The target is an addiction module antidote protein from Helicobacter.

Target sequence: MVTFSDLDISRYLNTEEKRLAYLNAMLEDGDEAQIKRALRDIAKAEGKTLKSPQKSLLQALKELGFVLEAKACKNA

Starting antibody Fv, with the heavy chain (HC) and light chain (LC) each numbered sequentially: VH: QVQLKESGPGLVAPSQSLSITCTVSGFSLTSYRVHWVRQPPGKGLEWLGVISTGGSAYYNSALMSRLSINRDNSKSQVFLKLNSLQTDDTAIYYCARDIYSGTFIIYYWGQGTLVTVSA VL: DIQMTQSPASLSASVGETVTITCRASENISFLLAWYQHKQGKSPQLLVYNIDNLAEGVPSRFSGSGSGTQFSLKINSLQPEDFGSYYCQHNPFNVYTFGGGTKLEIK

Structure prediction before any mutation:
């Protein structure tokens, strides 16, 4: 089993493009805990604190200035 | 047991298209990303692209006009297509997987398949 | 795009020597830096991830270090099996970049 170093990714997230890329990667490839971690990392990078740690995913995204778009799958 | 295996054409003429299949076992393509990497003879490793668990693909910007990555989840296969081949596209082509979901670190590799682009 | 400049391009050293390979990023990449070993006829293998964490099964004579834009892989007490090529890689979320590589020849 390979272990991870738990480094502060927020220092890397110094542009909107990097924050959006990180968020999308975690939404696509992360589990629920990893997505919650990503939202905290993004908030820290922007100098913000999420108002509620139990806040829903949609509320956290809106607080950080993101919106979700749904696209239909062309082939299931 | 995690395994990846590339299957390609061996020899292809210039200007044609390359198609390589990566067949995976021991995991689902809906749970793990698959990368493509190549190494031209006598040169270094070059990252080509990745397909996410949701099916979106991201590419090396130098190749993205000629490159596409697709998959068939039910067959556990990932496909690499490279168009408008040139002789410098000769390389060993590898598919590879991240350690875990959400980690972004390549760990599992296929054996590689040599593709030669020659008249 | 981020560029990864690796040096030296090639290196000869004797068994038992210590060598250091360096990698420079065109901008701050935080901890998003891995090292791979690639021996001819074999698949690449992860050596180090997140700058300084050894992958499972990698001998302790390998070590990674660095921060920000400059990184190093050190191999203490070279062994015959260490010959081959070494690559740094910036591994952000969706677009990855390898360094140009260092060919290590044992003499």
């Amino acid at each position: 089993m390979v272990t991870f170093s738990d480094l502060d990714i927020s220092r890397y997230l110094n542009t909107e493009e990097k924050r959006l890329a990180y968020l999308n990667a975690m939404l696509e490839d992360g589990d629920e805990a990893q997505i919650k971690r990503a939202l905290r990392d993004i908030a820290k990078a922007e100098g913000k604190t999420l108002k509620s740690p139990q806040k829903s995913l949609l509320q956290a995204l809106k607080e950080l200035g993101f919106v979700l778009e749904a696209k239909a799958c062309k082939n299931a | 047991q995690v395994q990846l295996k590339e299957s390609g054409p061996g020899l292809v003429a210039p200007s044609q298209s390359l198609s390589i299949t990566c067949t995976v076992s021991g995991f689902s393509l809906t749970s793990y990303r698959v990368h493509w990497v190549r190494q031209p003879p006598g040169k270094g490793l070059e990252w080509l692209g990745v397909i996410s668990t949701g099916g979106s693909a991201y590419y090396n910007s130098a190749l993205m006009s000629r490159l596409s990555i697709n998959r068939d989840n039910s067959k556990s296969q990932v496909f690499l297509k490279l168009n408008s081949l040139q002789t410098d596209d000769t390389a060993i082509y590898y598919c590879a997987r991240d350690i875990y979901s959400g980690t972004f670190i390549i760990y599992y590799w296929g054996q590689g398949t040599l593709v030669t682009v020659s008249a | 795009d981020i560029q990864m400049t690796q040096s030296p391009a090639s290196l000869s050293a004797s068994v038992g020597e210590t060598v250091t390979i360096t990698c420079r990023a065109s901008e701050n990449i935080s901890f998003l830096l891995a090292w791979y070993q690639h021996k001819q006829g074999k698949s690449p293998q992860l050596l180090v991830y997140n700058i300084d964490n050894l992958a499972e099964g990698v001998p302790s004579r390998f070590s990674g270090s660095g921060s920000g834009t400059q990184f190093s892989l050190k191999i203490n007490s070279l062994q015959p099996e260490d010959f081959g090529s070494y690559y740094c890689q910036h591994n952000p979320f969706n677009v990855y970049t390898f360094g140009g590589g260092t060919k290590l020849e044992i003499k």

All structures and binding changes here come from a computer model's prediction of each variant's interface, not from measurement.

## HC Arg33 to tyrosine

The first variant changed HC arginine 33 to tyrosine. The arginine, in CDR-H1, rested against the target's Asp29. With this swap, predicted binding appeared greatly diminished, and the model could not place the antibody reliably. Losing a positive charge beside an acidic residue may have been the cost.

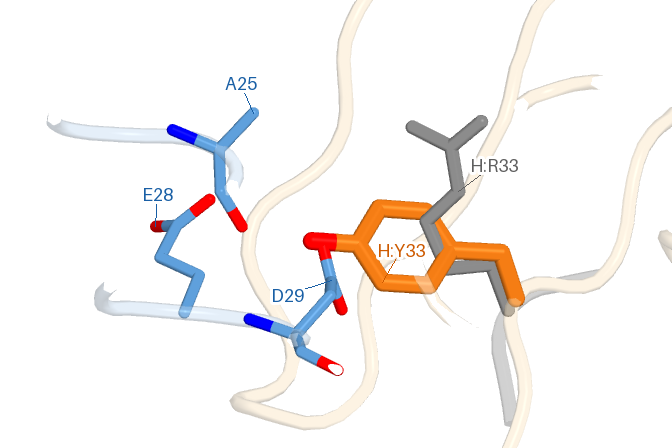
HC arginine 33 (gray) to tyrosine (orange), overlaid on the earlier pose, with the target's Ala25, Glu28 and Asp29 in blue. Each close-up shows one of several predicted models, with close polar atoms joined by dashes; the description keeps to bonds found in a majority of the models.

## HC Tyr100 and LC Ile29

Next came HC tyrosine 100 to phenylalanine and LC isoleucine 29 to tyrosine. The tyrosine, in CDR-H3, grazed the target's Met1, Val2 and Phe4, while the isoleucine, in CDR-L1, brushed its Tyr12. This variant was predicted to bind less strongly than the starting design. Its pose was uncertain, and such light contacts did not explain the drop.

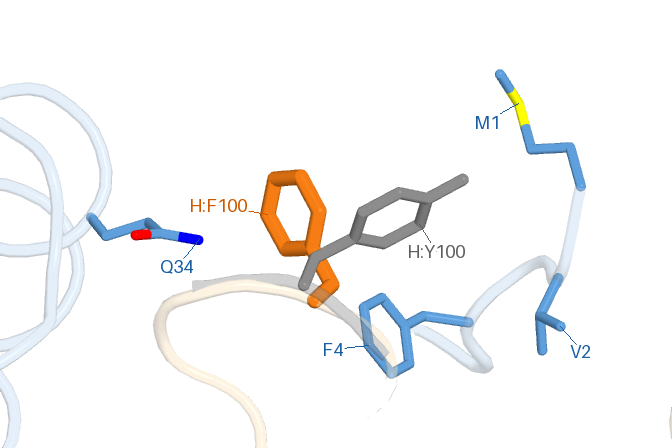
HC tyrosine 100 to phenylalanine, overlaid on the earlier pose, with the target's Met1, Val2, Phe4 and Gln34.

## HC Phe104 and LC Phe93

This variant combined HC phenylalanine 104 to aspartate with LC phenylalanine 93 to histidine. The HC ring, in CDR-H3, lay on the target's Ala25 and Met26. The LC ring, in CDR-L3, nestled among its Ile9, Tyr12, Leu13, Ala21, Tyr22 and Ala25.

With both swaps, engagement was expected to be severely impaired, and no dependable pose emerged. Polar groups probably suited this greasy surface poorly, though neither swap could be blamed alone.

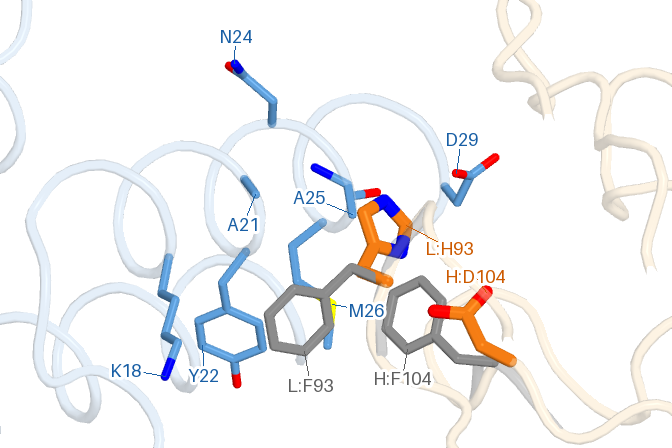
LC phenylalanine 93 to histidine and HC phenylalanine 104 to aspartate, overlaid on the earlier pose, with target residues including Tyr22, Ala25 and Met26.

## HC Phe104 to leucine

Changing HC phenylalanine 104 to leucine replaced the ring on the target's Ala25 and Met26 with a branched side chain. Modelled binding appeared diminished, and the placement was unreliable. Leucine is also hydrophobic, so the size or flatness of the ring may have mattered.

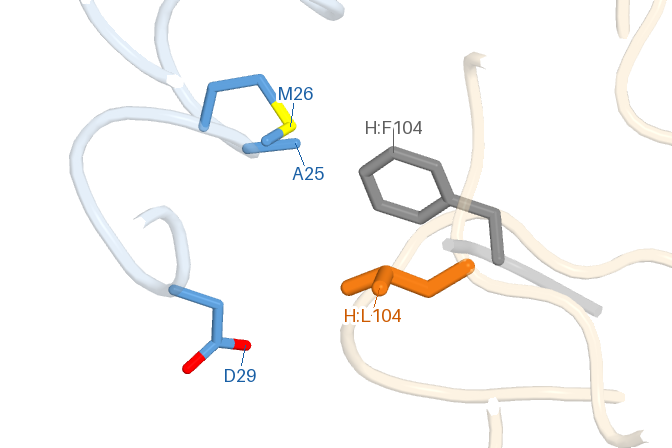
HC phenylalanine 104 to leucine, with the target's Ala25, Met26 and Asp29.

## HC Arg33 and LC Leu32

Here HC arginine 33 to tyrosine was paired with LC leucine 32 to glycine. The arginine met the target's Asp29, and the leucine, in CDR-L1, sat against its Ile9 and Tyr12. The variant seemed, by prediction, to bind less strongly than the starting design. Both swaps plausibly removed useful contacts, but the pose was too uncertain to show why the drop was smaller than with the tyrosine alone.

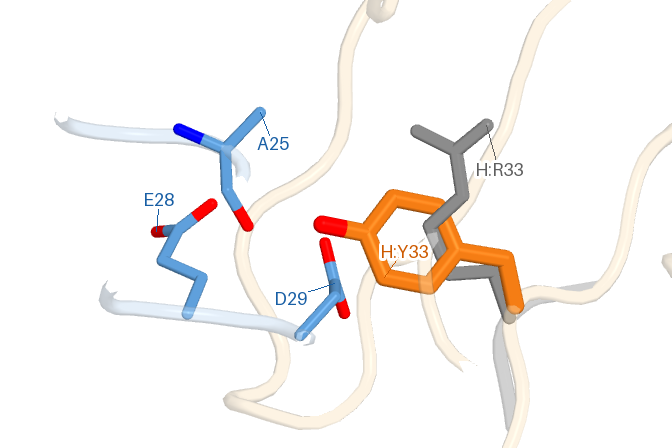
HC arginine 33 to tyrosine, overlaid on the earlier pose, with the target's Ala25, Glu28 and Asp29.

## HC Ser101 and LC Pro92

The swaps were HC serine 101 to isoleucine and LC proline 92 to glycine. The serine, in CDR-H3, hydrogen-bonded to the backbone of the target's Asp29 and, through its own backbone, to Gln34. The proline, in CDR-L3, skimmed the target's Tyr12. Engagement was expected to be preserved, and the starting design stayed in place.

The isoleucine lost both bonds and only grazed the target's Val2 and Phe4, while the glycine still skimmed Tyr12. HC Tyr100 settled onto the target's Met26 and Gln34, perhaps offsetting the losses.

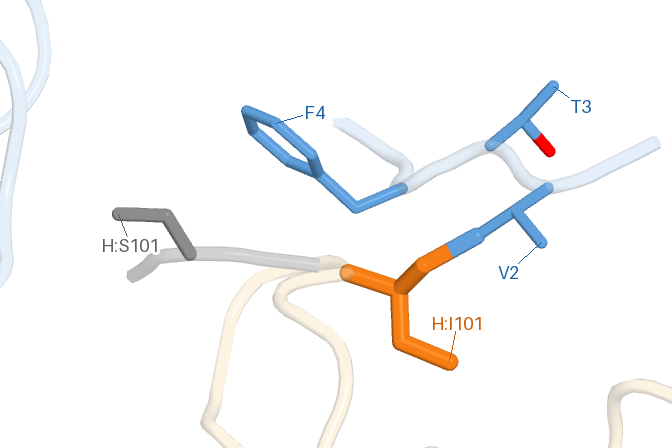
HC serine 101 to isoleucine, with the old binder overlaid on the new pose beside the target's Val2, Thr3 and Phe4.

## HC Thr103 and LC Leu32

This variant carried HC threonine 103 to proline and LC leucine 32 to arginine. The threonine, in CDR-H3, touched the target's Phe4, and the leucine its Ile9 and Tyr12. In the presence of the pair, predicted binding appeared diminished, with no trustworthy pose. Proline may have distorted the loop, or arginine may have brought charge to a nonpolar patch.

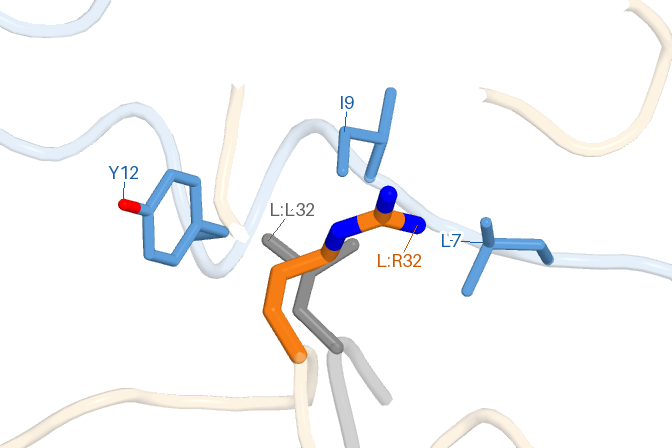
LC leucine 32 to arginine, with the target's Leu7, Ile9 and Tyr12.

## HC Arg33 to leucine

Changing HC arginine 33 to leucine put an aliphatic side chain where the arginine had met the target's Asp29. This variant was predicted to bind less strongly than the starting design, and its position was unresolved. Like tyrosine, leucine offered no charge to complement the aspartate, a likely drawback.

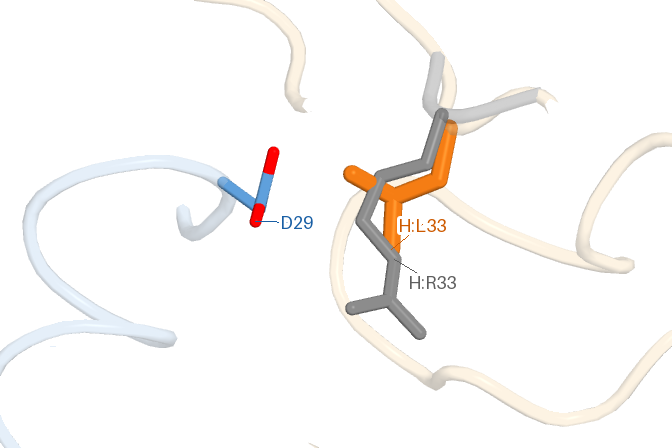
HC arginine 33 to leucine, overlaid on the earlier pose, with the target's Asp29.

## LC Leu32 and Phe93

The swaps LC leucine 32 to tryptophan and LC phenylalanine 93 to proline altered residues that shared the target's Ile9 and Tyr12. Engagement was expected to be impaired, and the model found no convincing arrangement. Tryptophan could have crowded the patch, while proline could have left much of it uncovered.

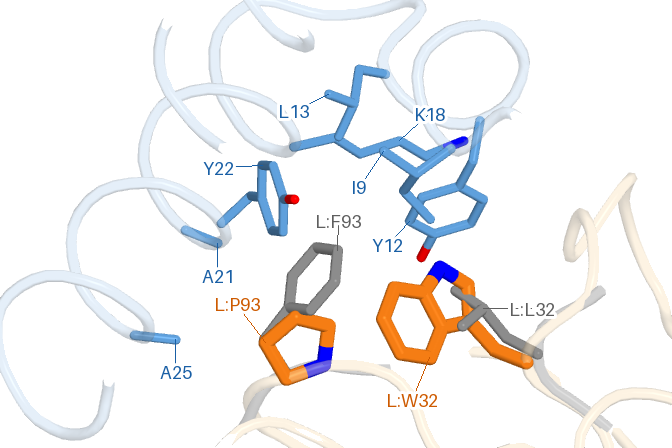
LC phenylalanine 93 to proline and leucine 32 to tryptophan, overlaid on the earlier pose, with target residues including Ile9, Tyr12 and Tyr22.

## HC Thr53 to glutamate

Next was HC threonine 53 to glutamate, in CDR-H2. The threonine hydrogen-bonded to the backbone of the target's Glu28 and held its Asp29 through both side chain and backbone. With glutamate, computed binding appeared diminished and the pose became doubtful. The swap probably traded well-placed hydrogen bonds for repulsion between acids.

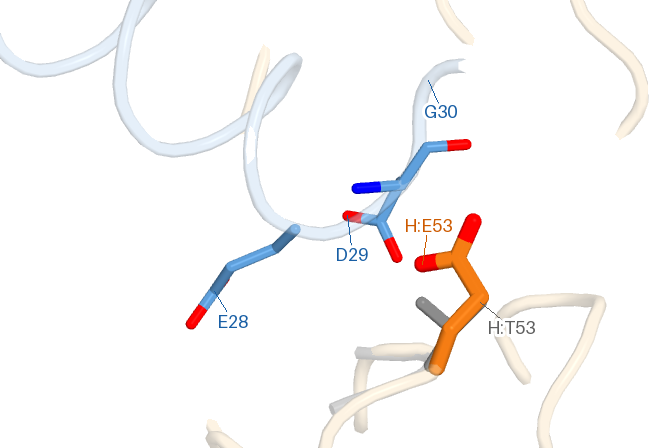
HC threonine 53 to glutamate, overlaid on the earlier pose, with the target's Glu28, Asp29 and Gly30.

## HC Gly54 to leucine

One position along came HC glycine 54 to leucine. The glycine had made only glancing contact with the target's Glu28. The variant was predicted to bind far more strongly than the starting design and became the best design so far.

The leucine lay against the target's Glu28 and reached Cys73, near its C-terminus. It likely filled space that glycine had left empty, without adding charge. Elsewhere, LC Pro92 closed onto the target's Tyr12, while CDR-H3 gave up some contact with Val2 and Phe4.

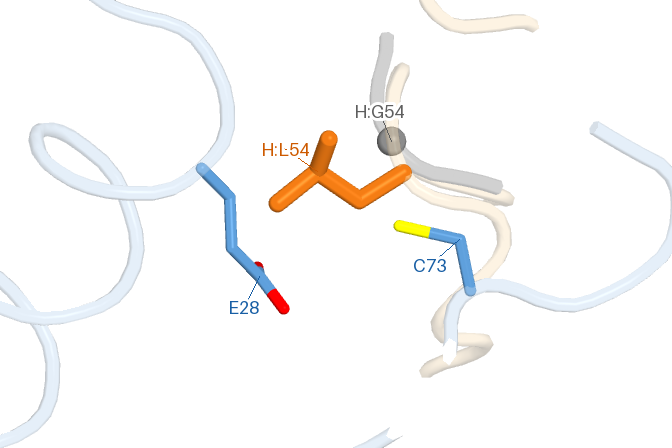
HC glycine 54 to leucine, with the target's Glu28 and Cys73.

## LC Phe31 to proline

On that design, LC phenylalanine 31 to proline replaced a CDR-L1 ring that touched the target's Phe4, Leu7 and Ile9. Engagement was expected to be enhanced, and the swap was carried forward.

The proline sat against the target's Leu7 and Tyr12. HC Ile99 and Tyr100 gained contact with the target's Val2, and HC Thr103 with its Phe4. A compact, rigid residue may have let the target's N-terminal stretch settle against CDR-H3.

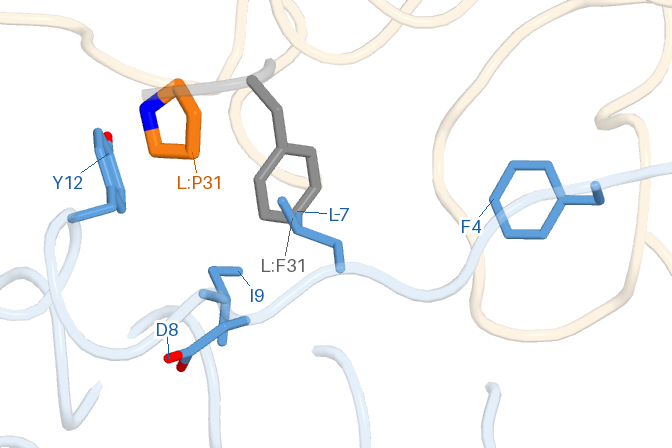
LC phenylalanine 31 to proline, with the target's Phe4, Leu7, Asp8, Ile9 and Tyr12.

## HC Ser101 to valine

Changing HC serine 101 to valine removed the hydroxyl from a residue bonded to the target's Asp29 and Gln34. Predicted binding appeared diminished relative to the best design so far.

The valine leaned on the target's Phe4 instead, and HC Arg33 gained a salt bridge to its Asp29. The lost hydrogen bonds may have mattered, but the earlier isoleucine variant, with its accompanying LC swap, had shed them at no net cost, so the contacts left this result unexplained.

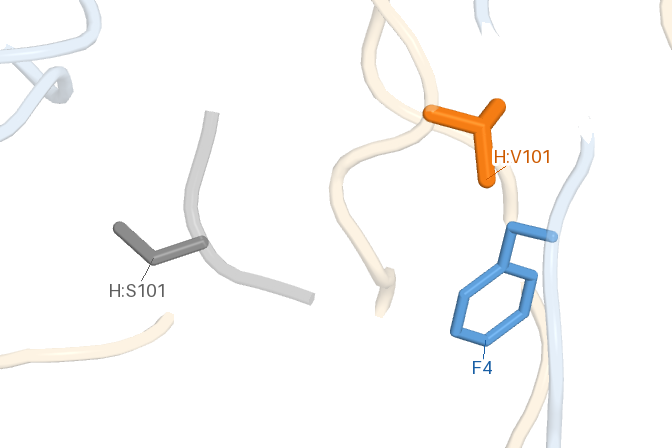
HC serine 101 to valine, with the old binder overlaid on the new pose beside the target's Phe4.

## LC Val95 and Tyr96

This variant joined LC valine 95 to threonine with LC tyrosine 96 to phenylalanine. Neither CDR-L3 residue had lasting contact with the target. It seemed, in the model, to bind more strongly than the best design so far, and both swaps were kept.

The new residues also stayed off the target. However, HC Arg33 formed a salt bridge with the target's Asp29, and HC Tyr100 left Val2 to hydrogen-bond with Tyr22 and rest on Met26. HC Ser101 lost its bond to the Asp29 backbone. The pair probably acted indirectly, by repositioning neighboring loops.

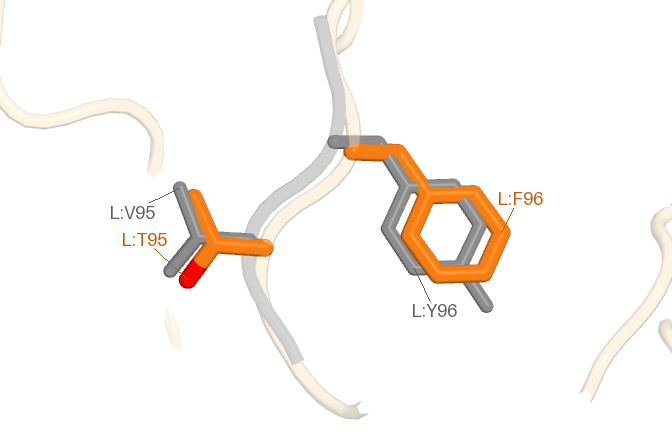
LC valine 95 to threonine and tyrosine 96 to phenylalanine, with no target residue near enough to be drawn.

## LC Ser30 to tyrosine

The swap LC serine 30 to tyrosine enlarged a CDR-L1 residue that now only brushed the target's Arg11 and Tyr12. Engagement was expected to be preserved, and the swap was not kept. The tyrosine made the same faint contacts, suggesting a position at the rim with room to spare.

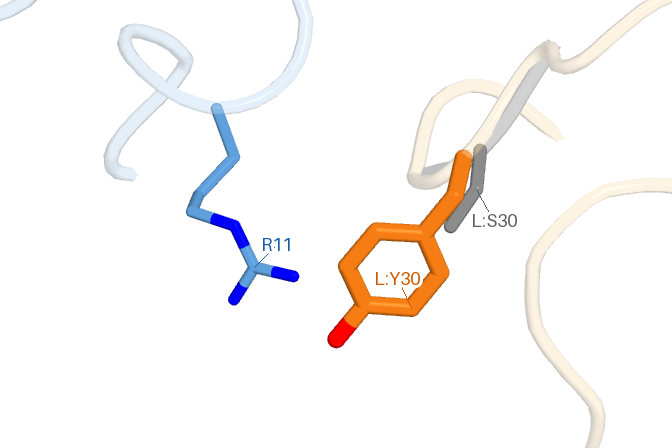
LC serine 30 to tyrosine, with the target's Arg11.

## LC Phe93 to threonine

Changing LC phenylalanine 93 to threonine shrank the side chain lying among the target's Ile9, Tyr12, Ala21, Tyr22 and Ala25. Modelled binding appeared diminished. The threonine still reached Tyr22 and Ala25 but lost the rest. As the histidine and proline variants had hinted, this hollow probably needed a large nonpolar group.

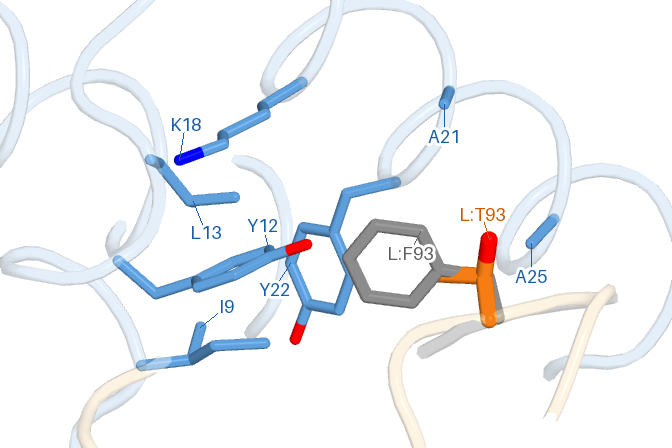
LC phenylalanine 93 to threonine, with target residues including Ile9, Tyr12, Ala21, Tyr22 and Ala25.

## HC Arg33 to tryptophan

The swap HC arginine 33 to tryptophan replaced the residue now salt-bridged to the target's Asp29. The variant was predicted to bind far less strongly than the best design so far and could not be placed with confidence. Every replacement here had removed the positive charge, and bulky rings may have fitted poorly as well.

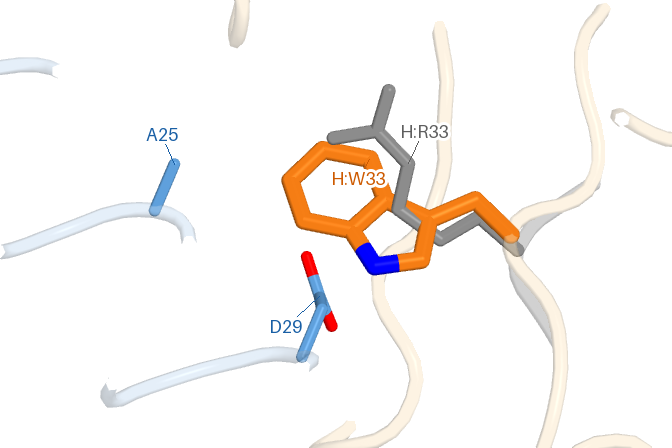
HC arginine 33 to tryptophan, overlaid on the earlier pose, with the target's Ala25 and Asp29.

## What this target wants

The best design overall carried HC Leu54 with LC Pro31, Thr95 and Phe96. It was predicted to bind far more strongly than the start, through a confidently modelled interface.

Final sequences: VH: QVQLKESGPGLVAPSQSLSITCTVSGFSLTSYRVHWVRQPPGKGLEWLGVISTLGSAYYNSALMSRLSINRDNSKSQVFLKLNSLQTDDTAIYYCARDIYSGTFIIYYWGQGTLVTVSA VL: DIQMTQSPASLSASVGETVTITCRASENISPLLAWYQHKQGKSPQLLVYNIDNLAEGVPSRFSGSGSGTQFSLKINSLQPEDFGSYYCQHNPFNTFTFGGGTKLEIK

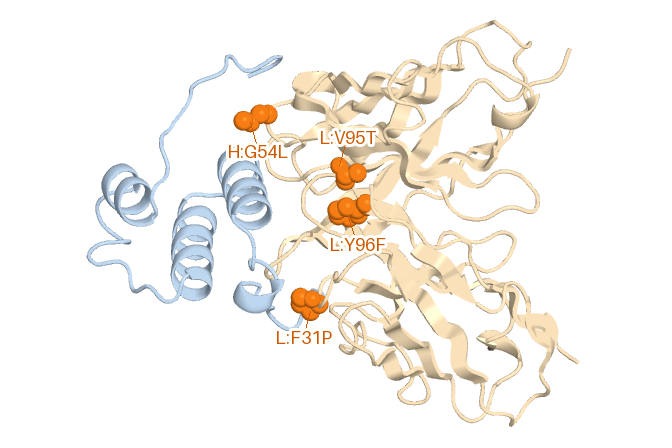
The final complex, with the target in pale blue, the binder in pale orange and the changed side chains as orange spheres.

At the target's acidic Glu28 and Asp29, the predictions favored a positive charge at HC Arg33 and neutral hydrogen bonding from HC Thr53, alongside HC Ser52, Ser56 and Tyr58. The largest gain came from HC Leu54, a nonpolar side chain bridging the target's Glu28 and Cys73.

On the target's hydrophobic helical surface, they favored aromatic rings: LC Phe93 between its Tyr12 and Tyr22, and HC Phe104 on its Met26, with HC Tyr100 bonding to Tyr22. Near the target's Leu7, Ile9 and Tyr12, compact LC Pro31 was preferred to phenylalanine. LC Leu32 looked worth keeping, though it was never changed alone, and LC Thr95 and Phe96 helped as a pair without touching the target.

The predictions argued against removing the charge at HC 33, placing an acid at HC 53, using valine at HC 101, or trading either phenylalanine at HC 104 and LC 93 for something smaller or more polar.